# Nanobody variants against archaeal Rpo11

A glutamate in a loop between a helix and a strand marked the binding site on Rpo11, a subunit of the archaeal DNA-directed RNA polymerase. The binder set against it was a 120-residue nanobody (VHH). All structures and binding effects here came from computed models of the interface, and none was measured.

Target sequence: MELQLLDKDKDSIRIQLLDADMTLVQPIINELIKDEGVDEVRHITGHPELDLPVLSIKVNNGKPQTALKRAAKTLSNEYKEALENLK

Starting nanobody: QGQLVESGGGLVQPGGSLRLSCADAGDPFNVIAMAWYRQAPGKERELVARIIGGGEIKYADFVKGRFTISRDNAKSTLYLQMNSLKPEDTAMYYCARKDLSGGGTLKTYWGQGTRVTVSA

Numbering ran sequentially along each chain, without an antibody scheme. Each variant was made from, and compared with, the best design so far, called the parent sequence.

## Variant 1: R50H

Histidine replaced the binder's R50, a CDR2 arginine that formed a salt bridge with the loop glutamate, target E36. With R50H, predicted binding weakened, and the substitution was dropped. The variant could not be placed reliably on the target. Histidine is shorter than arginine and mostly uncharged, so it probably could not sustain the ion pair.

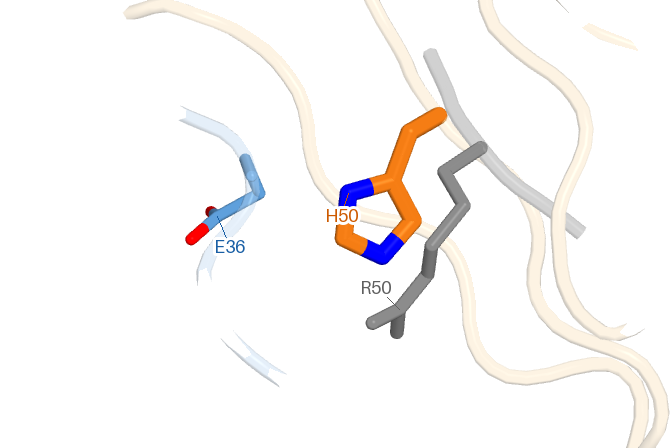
R50H beside target E36, with the old side chain in gray, the new one in orange and the target in blue. The close-ups each come from a single predicted structure, whose polar contacts are dashed; a bond that most other predictions lack is treated as absent in the text.

## Variant 2: T108R

In CDR3, T108 was changed to arginine. The threonine had rested against target D39 and hydrogen-bonded to its backbone, partly through its own main chain. Placed in the parent sequence, T108R appeared unfavorable to modelled binding, so threonine stayed. No trustworthy arrangement of the complex emerged. Although a positive charge might seem suited to an aspartate, the long side chain may have crowded the closely paired backbones.

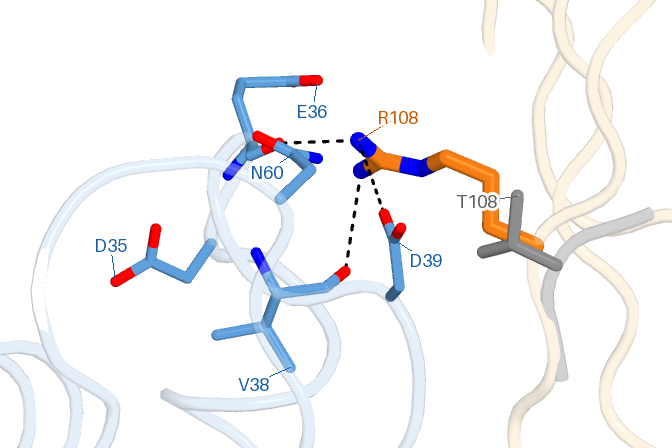
T108R with target D35, E36, V38, D39 and N60.

## Variant 3: L106E

Glutamate took the place of CDR3 residue L106, which lay against target I33 on the helix and V41 on the strand, and shared a main-chain hydrogen bond with V41. L106E seemed to diminish predicted affinity and was set aside. Its binding geometry was uncertain, but burying a carboxylate among aliphatic side chains would likely have cost hydration with no compensating partner.

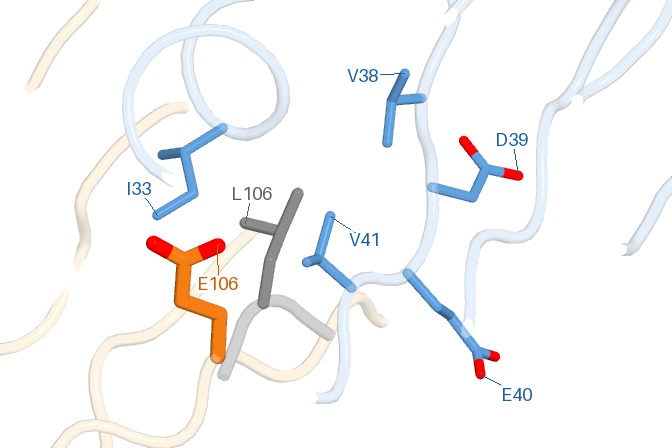
L106E, laid onto the parent sequence's pose, with target I33, V38, D39, E40 and V41.

## Variant 4: L106N

The same leucine, between target I33 and V41, became asparagine. Engineered into the parent sequence, L106N loosened computed binding to the target, and leucine was retained. The model settled on no dependable pose. Asparagine is neutral and near leucine in size, which suggested that polarity was unwelcome here even without a charge.

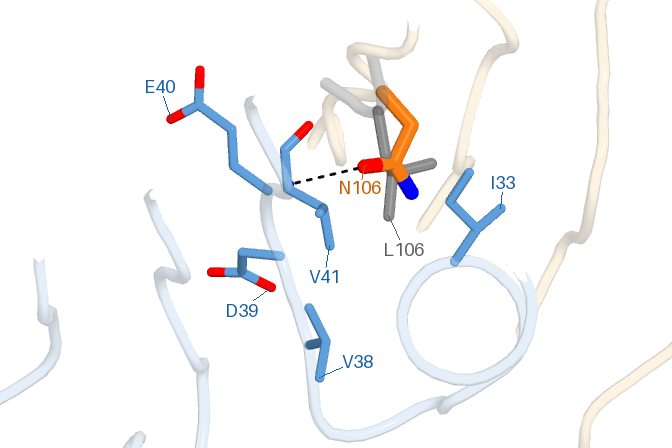
L106N with target I33, V38, D39, E40 and V41.

## Variant 5: L106V

Valine, a smaller hydrophobic residue, replaced the binder's L106 at its contact with target I33 and V41. The binder bearing L106V was predicted to stick to the target less well than the parent sequence, which remained unchanged. Its placement was too doubtful to assign contacts. Hydrophobicity alone was apparently insufficient, perhaps because valine is shorter and branches closer to the backbone.

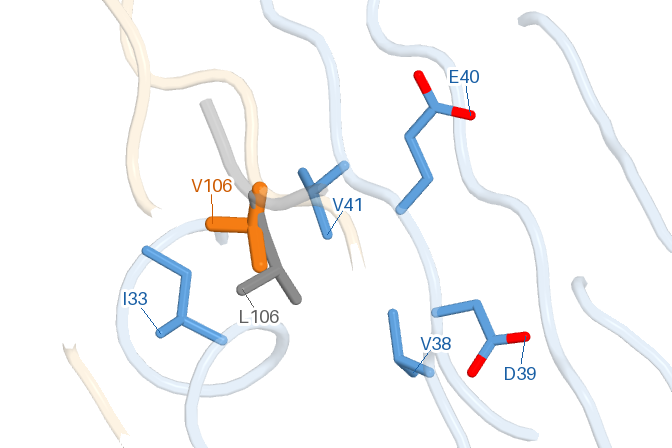
L106V with target I33, V38, D39, E40 and V41.

## Variant 6: G104P

Proline replaced CDR3 residue G104, which only grazed target I29, I33 and V41. With G104P, modelled binding weakened, and the variant was not carried forward. There was no reliable complex to inspect. Proline restricts the backbone and lacks an amide hydrogen, and either property could have disturbed the loop leading into the binder's L106.

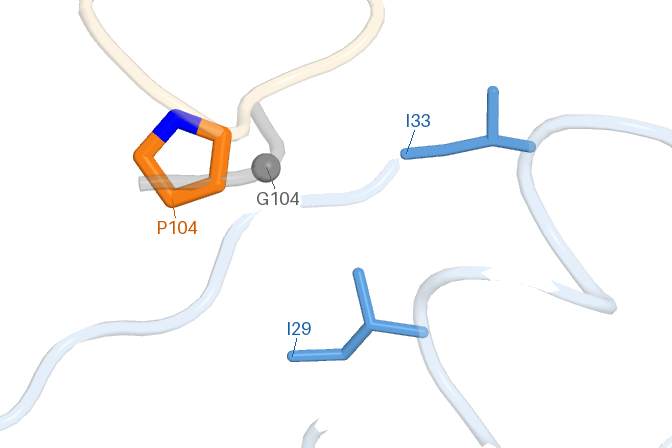
G104P with target I29 and I33.

## Variant 7: K98R

The CDR3 lysine K98, hydrogen-bonded to the backbone of target V38, was changed to arginine. In the parent sequence, K98R appeared favorable to predicted binding, and it was carried forward.

R98 kept the bond to V38 and also reached the backbones of target I33 and D35. Carbonyl oxygens at the end of a helix often lack partners within their own chain. Arginine's broad guanidinium group can donate hydrogen bonds in several directions, which probably suited this spot better than lysine's compact amine.

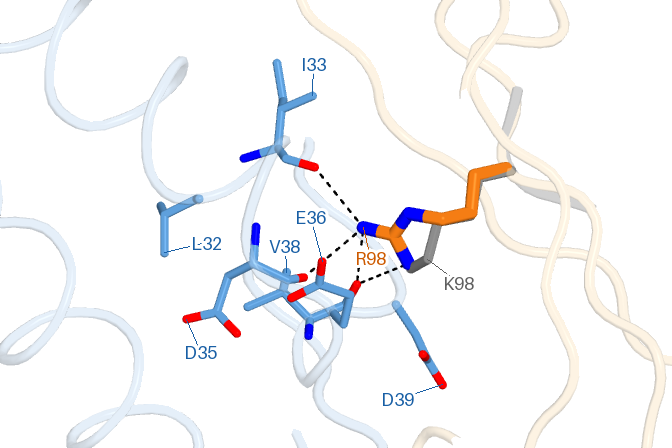
K98R with target L32, I33, D35, E36, V38 and D39.

## Variant 8: I32Y

In CDR1, the binder's I32 made only glancing contact with target I33 and was replaced by tyrosine. I32Y seemed to enhance computed affinity, and it joined K98R in the parent sequence. Y32 packed against I33, its longer aromatic side chain probably closing a gap beside the helix. Elsewhere, framework W110 regained a contact with target N60 that had been present in the starting design.

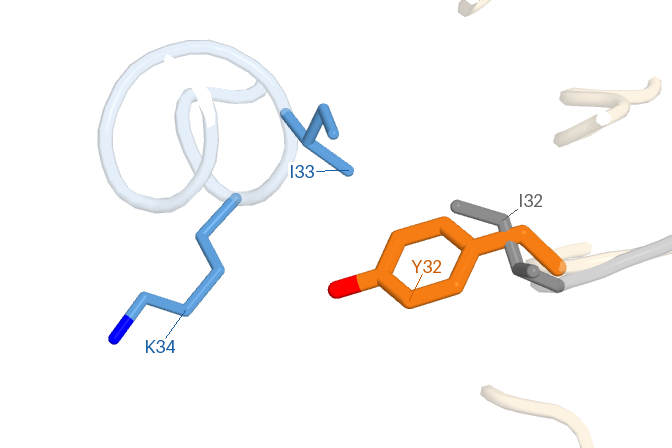
I32Y with target I33 and K34.

## Variant 9: Y32L

Leucine replaced the binder's Y32, which leaned on target I33. Introduced into the parent sequence, Y32L loosened predicted binding, so tyrosine remained. The leucine merely brushed I33, much as the original isoleucine had. The two aliphatic residues behaved alike, suggesting that the reach or flat face of the ring mattered more than hydrophobicity as such.

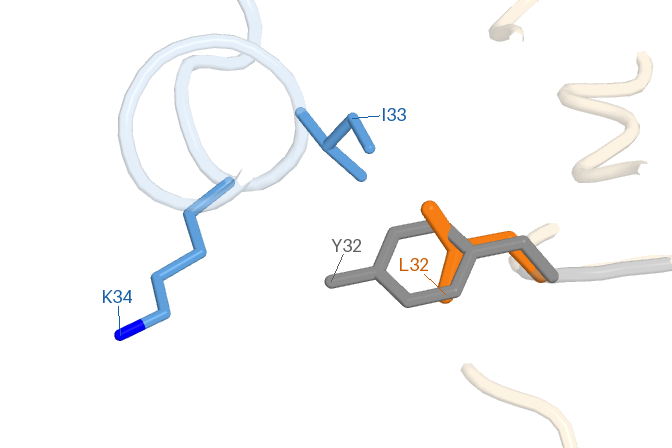
Y32L with target I33 and K34.

## Variant 10: G104T

Threonine was substituted for the binder's G104, which lay at the fringe of target I29, I33 and V41. The binder bearing G104T was expected to hold the target better than the parent sequence, and it became the new parent.

T104 nestled against target I29, and the backbone of neighboring G103 gained a hydrogen bond to target Q26. Meanwhile, the binder's K107 lost its packing and salt bridge with target E40. The added grip on the helix apparently outweighed that loss. Unlike proline, threonine supplied a side chain without locking the backbone into a ring.

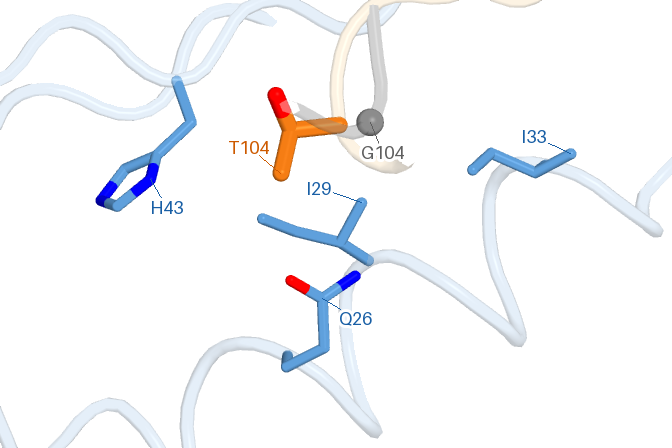
G104T with target Q26, I29, I33 and H43.

## Variant 11: T108Y

Tyrosine replaced the binder's T108, the residue packed against target D39 and bonded to its backbone. With T108Y, predicted binding weakened sharply, and threonine was kept. The variant found no well-defined position on the target. Arginine and tyrosine differ in chemistry but are both large, so limited room was a plausible common cause, as was the loss of threonine's short, well-placed hydroxyl.

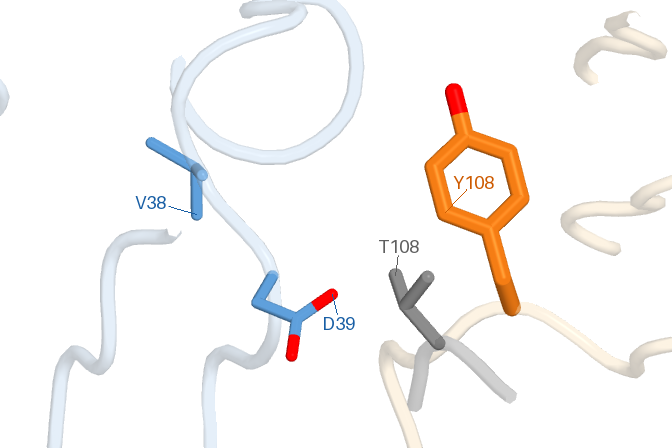
T108Y with target V38 and D39.

## Variant 12: R50E

Glutamate reversed the charge of the binder's R50, a salt-bridge partner of target E36. Placed in the parent sequence, R50E seemed unfavorable to computed binding and was not retained.

E50 made no lasting contact with the target. The binder's Y37 and K58 stopped packing against E36, and its R45 lost a backbone hydrogen bond to target N61, although K107 recovered its packing and salt bridge with target E40. Like charges may have pushed this region apart. Together with R50H, the result pointed to a preference for positive charge facing E36.

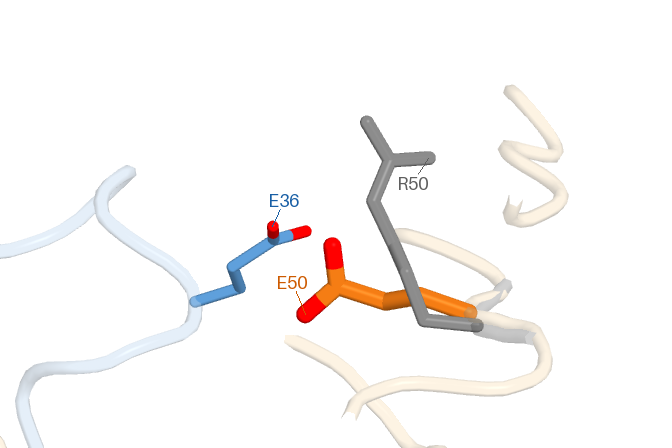
R50E with target E36.

## Variant 13: T105F

CDR3 residue T105, in faint contact with target V41 and R42, became phenylalanine. T105F seemed to leave predicted affinity about intact, and the parent sequence was kept. The ring lay against R42, and the salt bridge from binder K107 to target E40 returned. These contacts did not explain why no net gain followed.

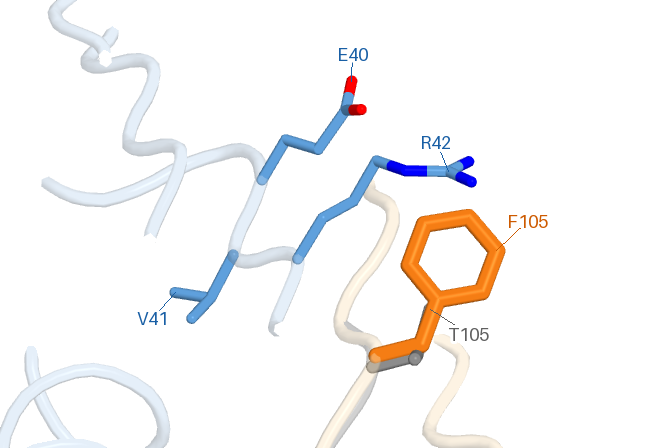
T105F with target E40, V41 and R42.

## Variant 14: L106V

Valine again replaced L106, which in the current parent sequence touched target V38 as well as I33 and V41, and paired with the V41 backbone. Built into this background, L106V greatly loosened modelled binding and was discarded.

V106 retained the main-chain bond and the contacts with I33 and V41, but met target E40 instead of V38. The binder's R98 gained a hydrogen bond to the backbone of target L32, and its K107 paired with E40 again. Neither compensated, probably because the shorter side chain left the hydrophobic hollow near V38 underfilled.

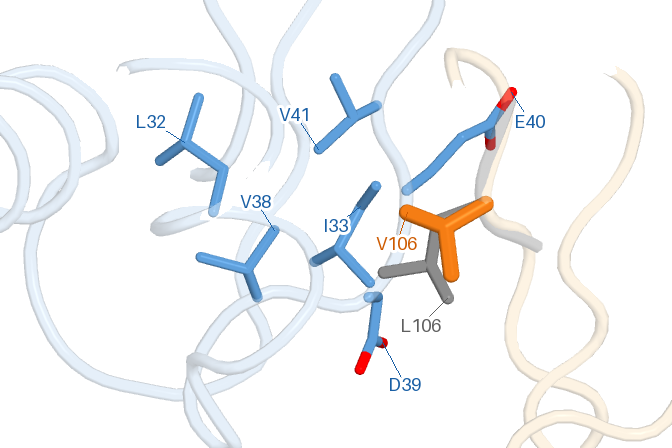
L106V with target L32, I33, V38, D39, E40 and V41.

## Variant 15: K107R

Arginine replaced CDR3 residue K107, which by now only skimmed target D39 and E40. The binder bearing K107R was predicted to stick about as well as the parent sequence, so lysine stayed. R107 remained just as loosely associated with both acidic residues. The exchange that had helped at position 98 found no firm partners here, perhaps because this side chain faced mostly solvent.

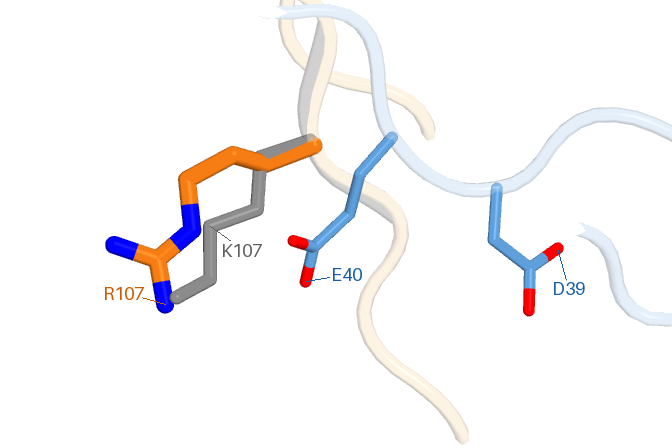
K107R with target D39 and E40.

## Variant 16: L106N

Asparagine was tried again in place of the binder's L106, now seated among target I33, V38 and V41. L106N seemed to diminish computed affinity severely, and leucine was kept. As before, the bound arrangement could not be determined with confidence. A polar amide was likely a poor match for this hydrophobic surface in either background.

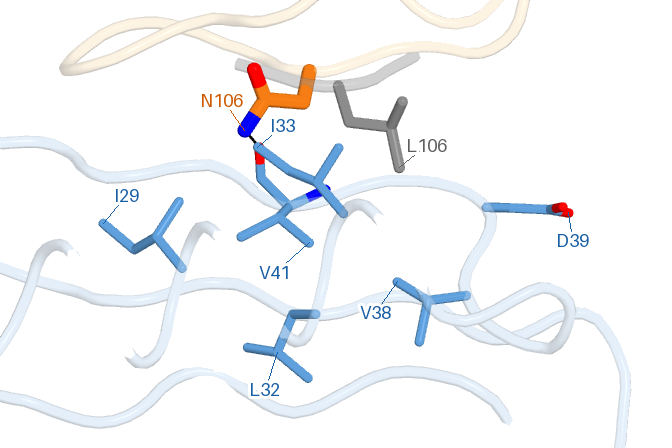
L106N with target I29, L32, I33, V38, D39 and V41.

## Variant 17: G102P

Proline replaced G102, a CDR3 glycine with no persistent target contact. In the parent sequence, G102P appeared unfavorable to predicted binding and was left out. P102 did not engage the target either, but adjacent G103 lost its backbone hydrogen bond to target Q26, while binder K107 regained its salt bridge with target E40. The effect was probably indirect, with proline bending the loop away from the helix.

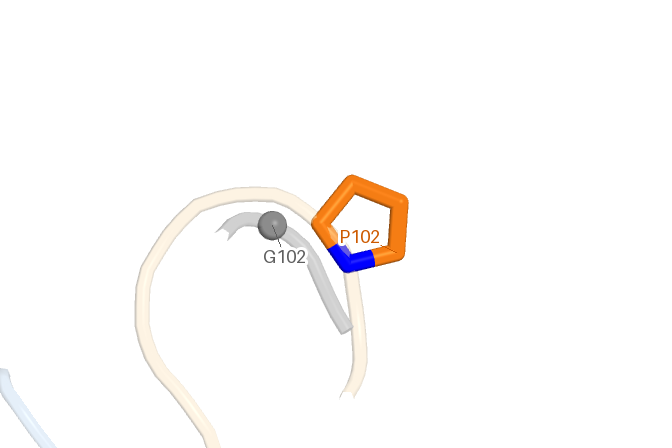
G102P, with no target residue near enough to be drawn.

## The resulting design: I32Y+K98R+G104T

The best design overall was variant 10, carrying I32Y+K98R+G104T. It was predicted to bind far better than the starting nanobody, and its interface was modelled with confidence.

Final sequence: QGQLVESGGGLVQPGGSLRLSCADAGDPFNVYAMAWYRQAPGKERELVARIIGGGEIKYADFVKGRFTISRDNAKSTLYLQMNSLKPEDTAMYYCARRDLSGGTTLKTYWGQGTRVTVSA

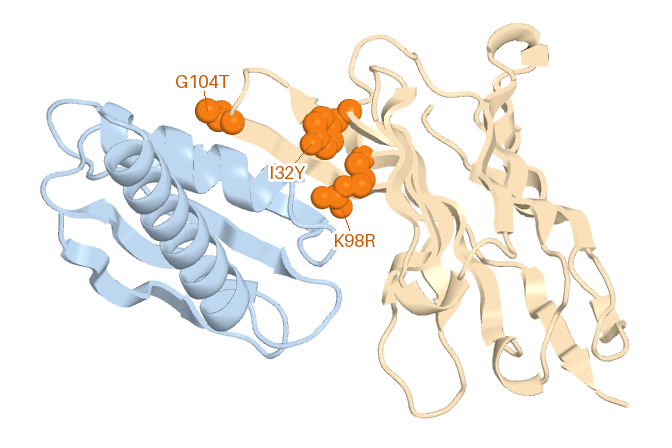
The whole final complex, with the target in pale blue, the binder in pale orange and the side chains that differ from the start as orange spheres.

## What the predictions favored against Rpo11

The predictions favored close coverage of the hydrophobic patch formed by target I29, I33, V38 and V41. Leucine at binder position 106 spanned helix and strand, and it outranked the shorter, polar and charged replacements tried. Tyrosine at 32 joined L100 against target I33, while threonine at 104 extended the coverage to target I29.

Around that patch, they favored hydrogen bonds to the target's backbone. These came from arginine at binder position 98, facing the helix end and loop, and from L106 and a compact threonine at 108, pairing with target V41 and D39. Target E36 was best met by arginine at 50, alongside the binder's K58, Y37 and L47. Framework E44, R45 and W110 covered target N60 to G62. Those framework residues, K58 and L100 were never varied, so their contributions remained untested.

The models disfavored bulky residues at binder position 108, loss of the positive charge at 50, and proline at 102 or 104. Phenylalanine at 105 and arginine at 107 made little difference. The salt bridge to target E40 appeared dispensable, since no variant that restored it surpassed its parent sequence. Side chains that filled the hydrophobic patch or reached the target's backbone carbonyls offered more predicted affinity.